# Antibody Fv design against a bacterial DUF1476 domain-containing protein

Target: MTTFDEREQGFERKFAHDQELEFKATARRNRLLGEWAAGLMGLATAEEYARAVVKSDFEQPGDEDVLRKVFEDLKGAGVSTTEGEVRMKMAELLAQAREQIKSE

Starting Fv, numbered sequentially along each chain: VH: QVQLVESGGGSVQPGRSLRLSCEASGFTFSNNSMHWVRQPPGKGLEWVSSISGGGGSTAYADSVKGRFTISRDNARNSLYLQMNSLRLEDTAFYYCAKIFLFGGSSGKVQDYWGQGTLVTVSS VL: QSVLTQPPSASGTPGQRVTISCSGSSSNSDFLGVYWYQQLPGTAPKLLIYRNNKRPSGVPDRFSGSRSGTSASLAISGLRSEDEADYYCAAIEFSEDFLPVFGTGTKVTVL

Here is the predicted structure of the unmutated complex.
Amino acid sequence: MTTFDEREQGFERKFAHDQELEFKATARRNRLLGEWAAGLMGLATAEEYARAVVKSDFEQPGDEDVLRKVFEDLKGAGVSTTEGEVRMKMAELLAQAREQIKSE
Amino acid sequence: QVQLVESGGGSVQPGRSLRLSCEASGFTFSNNSMHWVRQPPGKGLEWVSSISGGGGSTAYADSVKGRFTISRDNARNSLYLQMNSLRLEDTAFYYCAKIFLFGGSSGKVQDYWGQGTLVTVSS
Amino acid sequence: QSVLTQPPSASGTPGQRVTISCSGSSSNSDFLGVYWYQQLPGTAPKLLIYRNNKRPSGVPDRFSGSRSGTSASLAISGLRSEDEADYYCAAIEFSEDFLPVFGTGTKVTVL
Repeated sequence: MTTFDEREQGFERKFAHDQELEFKATARRNRLLGEWAAGLMGLATAEEYARAVVKSDFEQPGDEDVLRKVFEDLKGAGVSTTEGEVRMKMAELLAQAREQIKSE
Repeated sequence: QVQLVESGGGSVQPGRSLRLSCEASGFTFSNNSMHWVRQPPGKGLEWVSSISGGGGSTAYADSVKGRFTISRDNARNSLYLQMNSLRLEDTAFYYCAKIFLFGGSSGKVQDYWGQGTLVTVSS
Repeated sequence: QSVLTQPPSASGTPGQRVTISCSGSSSNSDFLGVYWYQQLPGTAPKLLIYRNNKRPSGVPDRFSGSRSGTSASLAISGLRSEDEADYYCAAIEFSEDFLPVFGTGTKVTVL
């Protein structure tokens, strides 16, 4: 039986080998995350916030820095959420972003 | 030793088609997104198109969208640009490139470019 | 698609400092990072500066990049005759697809 781990590992290796594809997936994930968070915060300019999220990750790469920024911004705006919920959303949106950048 | 060699350029009339090829060696071609970049003689660089290593993600400049199609054959280490409905403004040297713009912090900070193939569109 | 505008030319005498600007057509919060390329006559471009101000191995430290808000700059200090070339900025456009954009180019002449 082919295990779930073997299929998932094959897919992740393909993305990990292509640095440009991984950059675009991560950047799109960060845009989606920013749009989601801006909606929860009621921001009039969701696009500006999403840009700030993408820029923060580009300047300081790492999912933990993105998580911290978004969670602290949500908390500061009085949105009821947890770090765990934001982390799960980041994972969900990365899978979505990877699917969206496929042309076929 | 990385090598990118373009071919397929030439002179054609407006409205005609050409197909450019790029043969790659010296790196794992299928692991790398590839680009076409053009340069009109005596003028500046213009990004044209890109394709992911597996071929599943493509992008095009607005100036060529709908007319040009990028593709690759990983078994042959080859990159292609099908150029349809050619216009005078498509006259340029066309470079095949692996560019670093999207590279991460690991690995070598290096671009690889071919020498270019000239496409001339004239009546 | 965004345009990165550069002066068409710049010049200096040997030993001088030459700077080349690079700016976008809109509020420049729209670019992620700025890269610089040197193109010697008859050759393909060579990466000179990446991620605003970093130099690849083998690039002399008399080449430096900087970014301030909406614009970027390449500086060539201690100008030498071998620096006579075309210089292009490049960036990742903050668009739907994060597309690469090249600047209009600057011809540097050493007098």

All structures and effects on binding were computed with a model, not measured.

## CDR-H1 and the VL loops

The first variant combined VH Ser33→Tyr and VL Glu96→Trp. The serine had hydrogen-bonded to target Asp18 and touched Glu20, while the glutamate had bonded to target Arg28 through its backbone. On this prediction, the pair would make binding stronger, and it became the working design. The tyrosine gave up the Asp18 bond but lay against target Glu20, Leu21 and Lys24. The tryptophan kept the backbone bond and covered target Arg28, Arg31, Leu32 and Glu35. Both rings plausibly buried the nonpolar parts of these helical side chains, though their shares could not be separated.

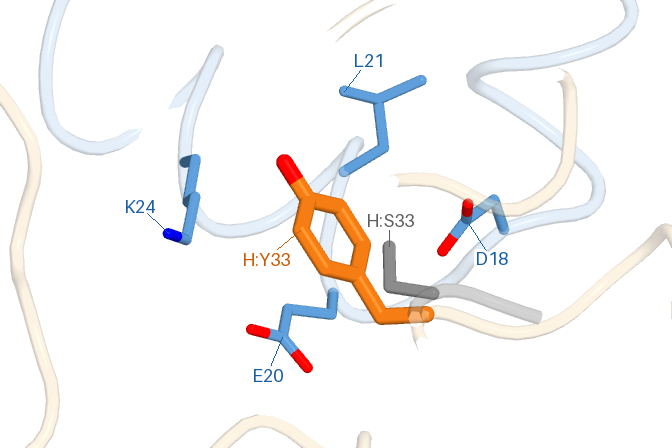
VH Ser33→Tyr beside target Asp18, Glu20, Leu21 and Lys24, with the old side chain gray, the new one orange and target residues blue. Here and below, any dashes link polar atoms that lie close in one sampled model; some don't hold up in repeat predictions, and the text doesn't count them.

Next came VH Gly54→Pro, at a glycine that only grazed target Lys14, and VL Leu32→Val, at a leucine resting against target Val54, Lys55 and Phe58. This variant was predicted to bind less strongly and was set aside. Proline met target Lys14 and Leu21, but valine no longer reached Phe58. Either that lost hydrophobic contact or a stiffer CDR-H2 could have been responsible.

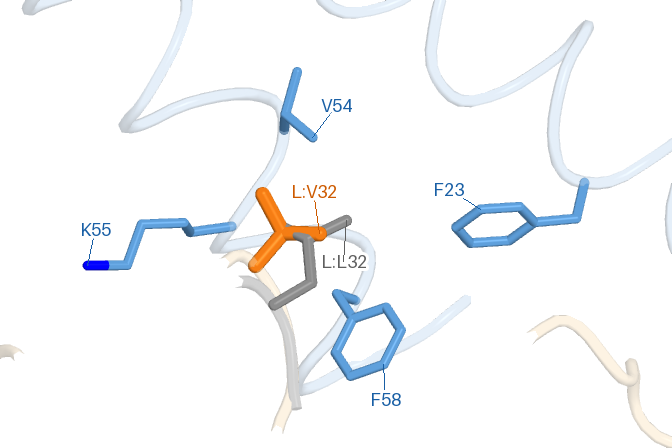
VL Leu32→Val with target Phe23, Val54, Lys55 and Phe58.

## CDR-H2 and the hydrophobic contacts

VH Ser50→Tyr and VH Gly53→Met replaced a serine at the fringe of target Lys24 and a glycine whose backbone bonded to target Asp18. According to the prediction, they made the binder much worse at holding the target. Tyrosine hydrogen-bonded to Lys24, but methionine found no stable partner, the Asp18 bond disappeared and the binding pose moved. The larger side chains may not have fitted the original arrangement.

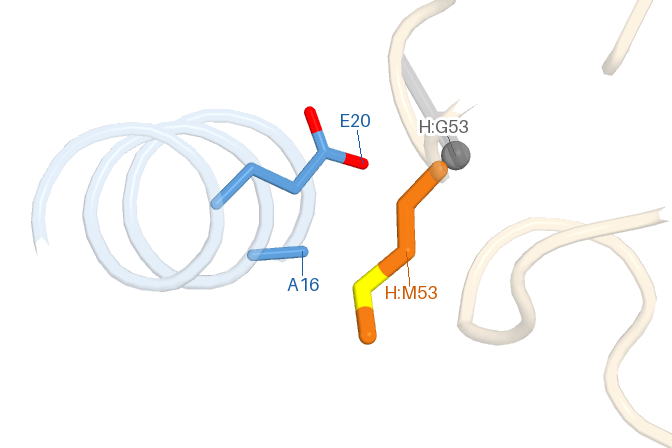
VH Gly53→Met near target Ala16 and Glu20, with the previous binder superposed on the new pose.

VL Leu32→Tyr was paired with VL Phe98→Arg. The leucine had contacted target Val54, Lys55 and Phe58, and the phenylalanine target Phe23, Ala27, Arg28 and Val54. With both in place, predicted binding was far weaker than for the working design. The model could not place the Fv reliably, so no new contacts could be read. Arginine seemed a poor match for a largely hydrophobic site bordered by positive charge, although the tyrosine may also have contributed.

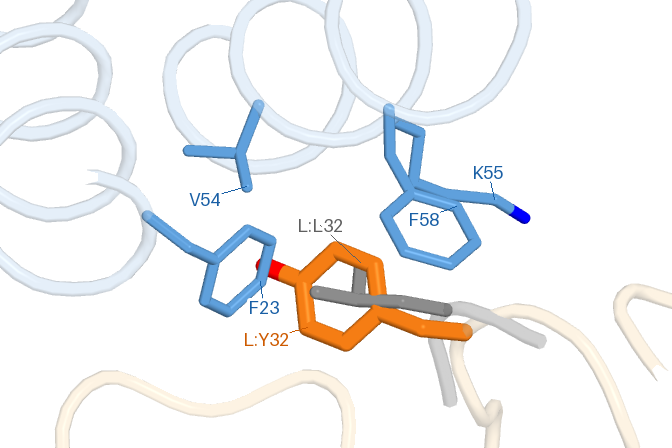
VL Leu32→Tyr superposed on the earlier pose, near target Phe23, Val54, Lys55 and Phe58.

VH Tyr33→Arg and VH Phe102→Lys exchanged rings that both touched target Glu20 and Lys24, the former also reaching Leu21 and the latter Phe23. On this prediction, the substitutions would weaken binding greatly. No dependable pose emerged. Positive charges might have paired with Glu20, but lost ring packing and repulsion from Lys24 presumably mattered more.

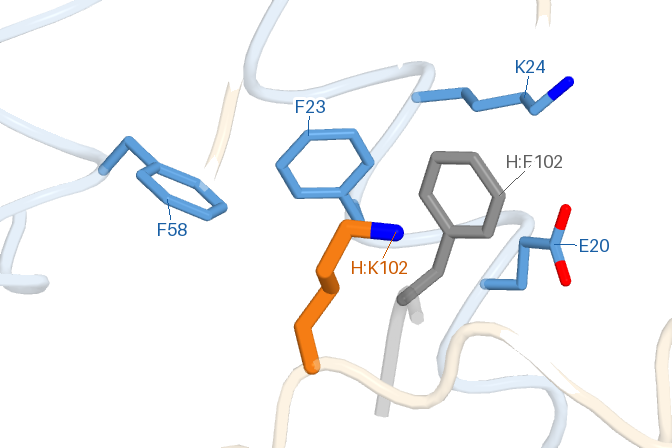
VH Phe102→Lys overlaid on the earlier pose, with target Glu20, Phe23, Lys24 and Phe58.

VH Asn32→Glu and VH Gly53→Tyr both lay by target Asp18, which the asparagine brushed and the glycine's backbone bonded to. The variant was expected to bind far less strongly. Glutamate remained peripheral, while tyrosine met target Lys14 and Leu21 but lost the Asp18 bond. As with methionine, bulk at VH 53 may have displaced the loop, and an acid near Asp18 could have added repulsion.

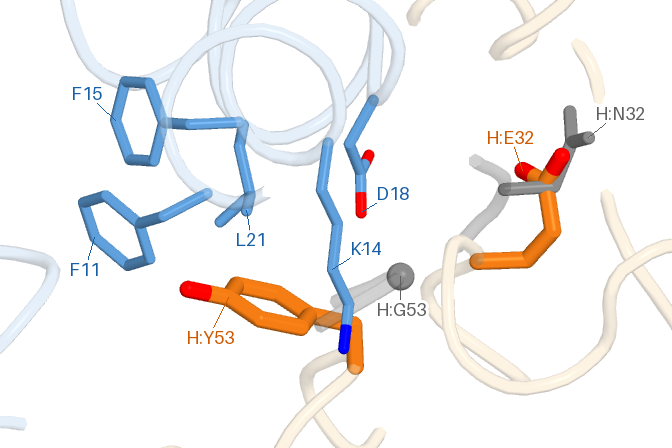
VH Gly53→Tyr and VH Asn32→Glu with target Phe11, Lys14, Phe15, Asp18 and Leu21.

VH Tyr33→Trp enlarged the ring lying against target Glu20, Leu21 and Lys24, and VL Gly33→Asn added a side chain at the edge of target Phe58. According to the prediction, the resulting binder held the target much less well. Its placement was too uncertain to show contacts. Crowding at either site was possible, as was a change in the shape of CDR-L1.

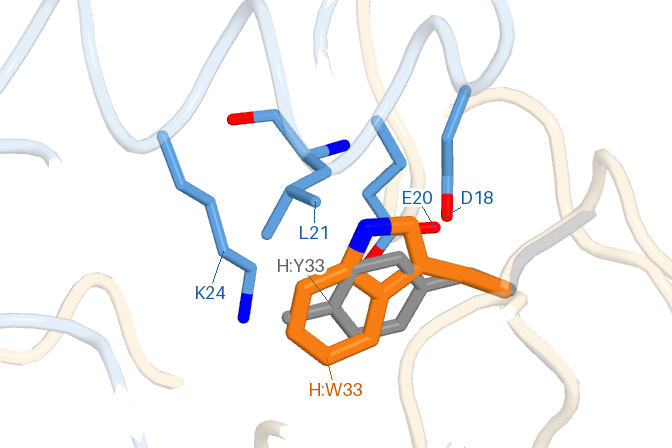
VH Tyr33→Trp superposed on the earlier pose, beside target Asp18, Glu20, Leu21 and Lys24.

## CDR-H2 and the target's C-terminal end

VH Ser52→His and VH Ser57→Met replaced serines that respectively touched target Leu21 and hydrogen-bonded to the backbone of target Ile101. With these in place, modelled binding was weaker than for the working design, which still carried only the first pair of substitutions. Histidine bonded to the backbone of target Lys14 and Ala16, and both new residues contacted target Phe15 and Leu21. These gains apparently did not offset the costs, which may have included the lost Ile101 bond.

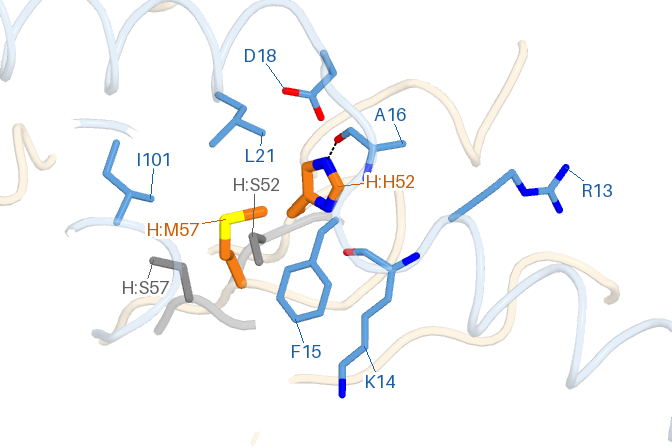
VH Ser52→His and VH Ser57→Met among target Lys14, Phe15, Ala16, Leu21 and Ile101.

VH Thr58→Tyr came with VH Ile99→Leu. The threonine had bonded to target Ser103 through both backbone and side chain, whereas the isoleucine had scarcely reached target Glu20. On this prediction, the two would strengthen binding, and both entered the working design. Tyrosine retained the backbone bond and laid its ring against Ser103, while leucine had no lasting contact with the target. Ring packing may have helped, or leucine may have acted indirectly through CDR-H3, but the contacts did not settle this.

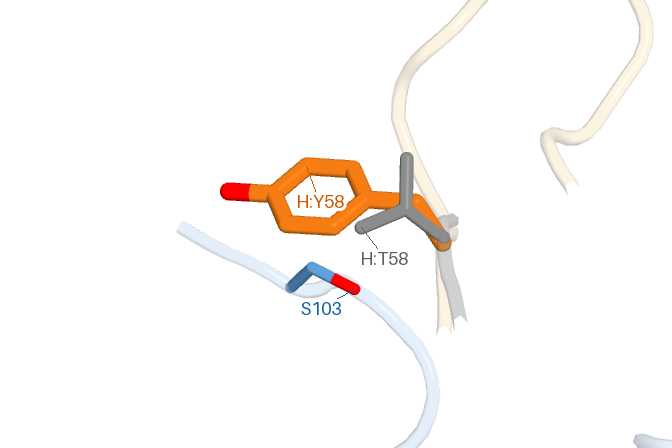
VH Thr58→Tyr beside target Ser103.

## The VL face and the VH loops

The next variant carried VH Gly53→Gln, VL Leu32→Gln and VL Ile92→Val. The glycine had supplied the backbone bond to target Asp18, the leucine had touched target Val54 and Phe58, and the isoleucine target Phe23 and Phe58. It was predicted to bind much less strongly, and the model settled on no trustworthy pose. Added bulk at VH 53 and poorer hydrophobic cover of Phe58 were both plausible causes.

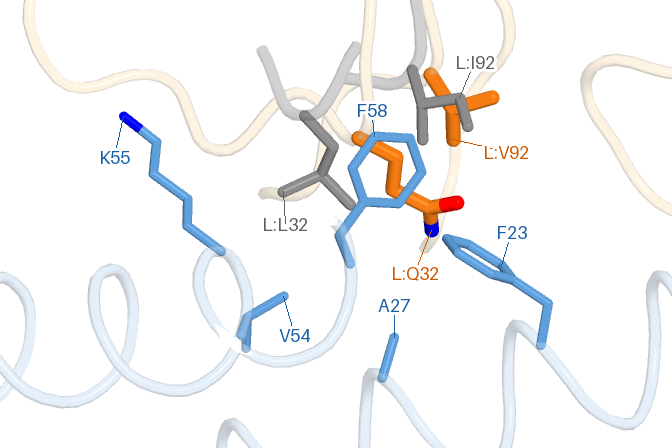
VL Leu32→Gln and VL Ile92→Val overlaid on the earlier pose, with target Phe23, Ala27, Val54, Lys55 and Phe58.

VL Leu32→Phe and VL Phe98→Asp altered residues that both touched target Val54, the first alongside Phe58 and the second alongside Ala27 and Arg28. According to the prediction, they made the binder worse at holding the target. The new phenylalanine contacted target Phe23, Val54 and Phe58. Aspartate formed a salt bridge with target Arg31, but neighbouring VL Asp97 lost its own with target Arg28. Trading one ion pair for another probably left the missing ring at VL 98 uncompensated.

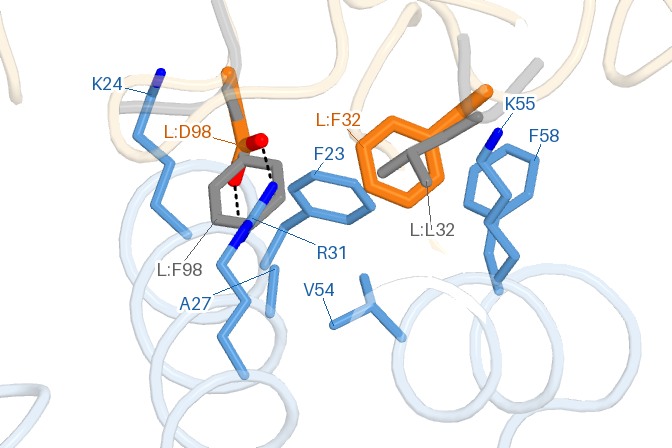
VL Phe98→Asp and VL Leu32→Phe with target Phe23, Lys24, Ala27, Arg31, Val54 and Phe58.

VH Gly54→Gln, VH Gly103→Asp and VL Phe94→Tyr were made together. The glycines had marginal contact with target Lys14 and Gln19 respectively, and the phenylalanine lay against target Arg31, Arg51 and Val54. With all three in place, predicted binding was stronger, and this became the working design. Tyrosine preserved the ring contacts and added hydrogen bonds to target Arg31, Glu47 and the backbone of Arg51. Neither new VH residue engaged the target appreciably, so a hydroxyl suited to these polar neighbours was the likeliest explanation, though it was not tested alone.

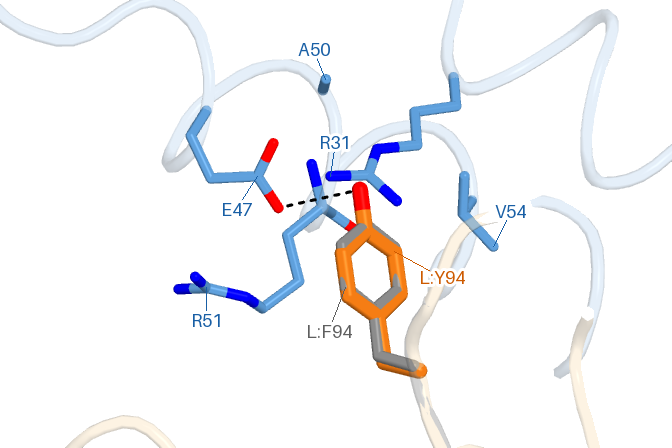
VL Phe94→Tyr among target Arg31, Glu47, Ala50, Arg51 and Val54.

VL Leu32→Tyr returned, now with VL Trp96→Ser. The leucine had been touching target Phe23, Val54 and Phe58, and the tryptophan target Arg28, Arg31, Leu32 and Glu35. On this prediction, the combination would make binding far weaker. Serine kept no consistent hold on the target. Tyrosine missed target Phe23, and nearby VL Asp30 lost its salt bridge to target Lys55. Losing the tryptophan's broad surface was probably costly, and CDR-L1 also appeared to have been disturbed.

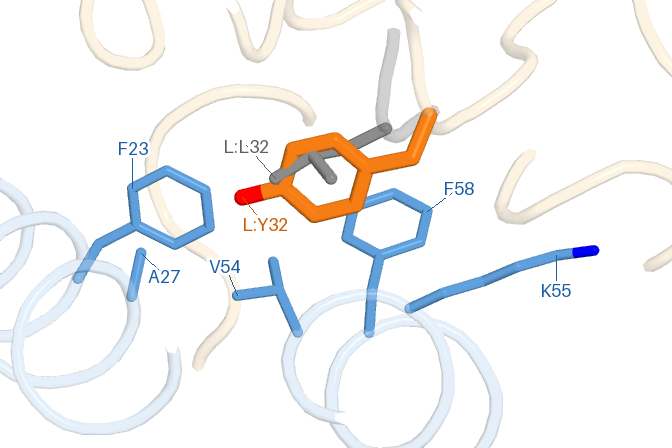
VL Leu32→Tyr with target Phe23, Ala27, Val54, Lys55 and Phe58.

## The aromatic contacts and their neighbours

VH Tyr33→Glu, VH Asp103→Gly and VL Tyr94→Ile were then combined. The VH tyrosine had covered target Glu20, Leu21 and Lys24, the aspartate had skirted target Gln19, and the VL tyrosine had engaged target Arg31, Glu47, Arg51 and Val54. The variant was expected to bind far less strongly. Glutamate paired with Lys24 but left Leu21, and VH His35 lost its hydrogen bond to Glu20. Isoleucine touched only target Arg51 and Lys55, and glycine stayed peripheral. The new salt bridge apparently could not replace the rings and their surrounding hydrogen bonds.

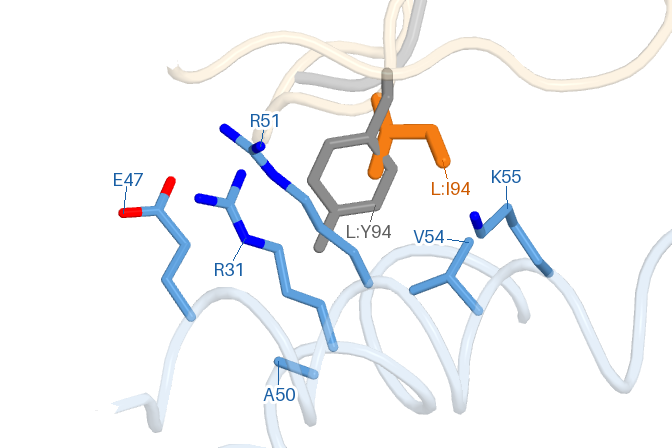
VL Tyr94→Ile with target Arg31, Glu47, Ala50, Arg51, Val54 and Lys55.

VH Asn31→Asp and VL Leu32→Lys put charges where asparagine had touched target His17 and leucine had touched target Phe23, Val54 and Phe58. According to the prediction, they left the binder much worse at holding the target. No reliable complex was obtained. Lysine on a hydrophobic patch next to target Lys55 was the more obvious mismatch, but the aspartate could not be excluded.

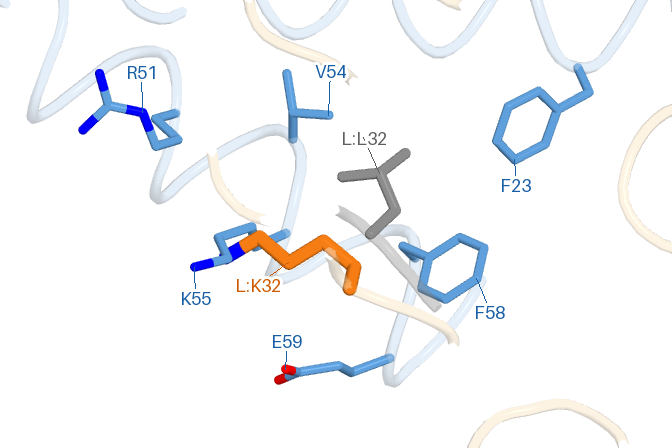
VL Leu32→Lys superposed on the earlier pose, near target Phe23, Arg51, Val54, Lys55, Phe58 and Glu59.

VH Tyr33→Phe, VH Gly53→Ala and VH Ser57→Asn changed the ring over target Glu20, Leu21 and Lys24 and the residues bonded to target Asp18 and Ile101. With these in place, modelled binding was weaker than for the working design. Yet phenylalanine kept the ring contacts, both hydrogen bonds survived, and asparagine additionally reached Leu21. The contacts offered no clear explanation.

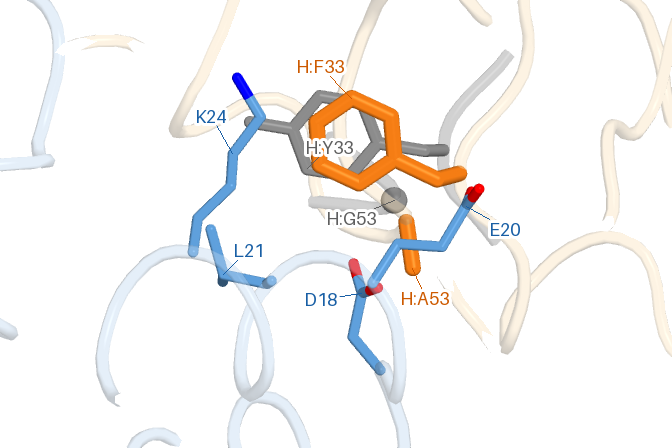
VH Tyr33→Phe and VH Gly53→Ala beside target Asp18, Glu20, Leu21 and Lys24.

## The assembled interface

The best design overall carried VH Ser33→Tyr, Gly54→Gln, Thr58→Tyr, Ile99→Leu and Gly103→Asp, with VL Phe94→Tyr and Glu96→Trp. It was predicted to bind far more strongly than the starting Fv, with a confidently modelled interface.

Its sequence: VH: QVQLVESGGGSVQPGRSLRLSCEASGFTFSNNYMHWVRQPPGKGLEWVSSISGQGGSYAYADSVKGRFTISRDNARNSLYLQMNSLRLEDTAFYYCAKLFLFDGSSGKVQDYWGQGTLVTVSS VL: QSVLTQPPSASGTPGQRVTISCSGSSSNSDFLGVYWYQQLPGTAPKLLIYRNNKRPSGVPDRFSGSRSGTSASLAISGLRSEDEADYYCAAIEYSWDFLPVFGTGTKVTVL

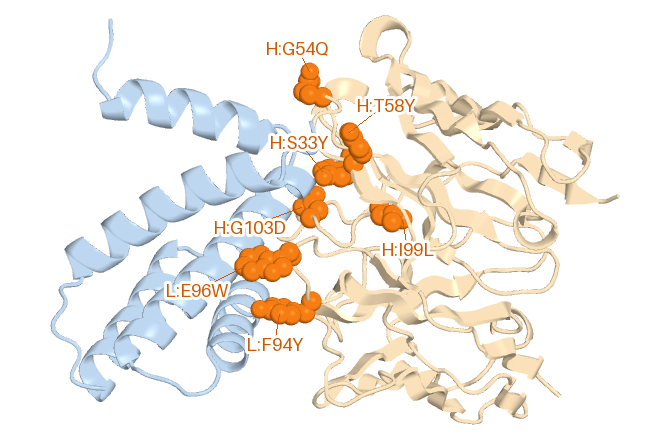
The complete complex, with the target pale blue, the binder pale orange and side chains that differ from the start as orange spheres.

The predictions favored aromatic side chains across the target's helices: VH Tyr33 and Phe102 around target Glu20 and Lys24, VL Trp96 along target Arg28 to Glu35, and VL Tyr94 bonding to target Arg31 and Glu47. The hydrophobic patch of target Phe23, Ala27, Val54 and Phe58 was best served by VL Leu32, Ile92 and Phe98. Polar support came from VH His35 at target Glu20, VL Asp30 at target Arg51 and Lys55, and VL Asp97 at target Arg28. In CDR-H2, the preferred arrangement had Gly53 at target Asp18, Ser57 at target Ile101 and Tyr58 at target Ser103.

The predictions disfavored bulk at VH 53, departures from leucine at VL 32 or tyrosine at VH 33, and charged or smaller replacements for the interface rings, even when a new salt bridge formed. Because substitutions were always made in groups, these preferences remained inferences about individual positions.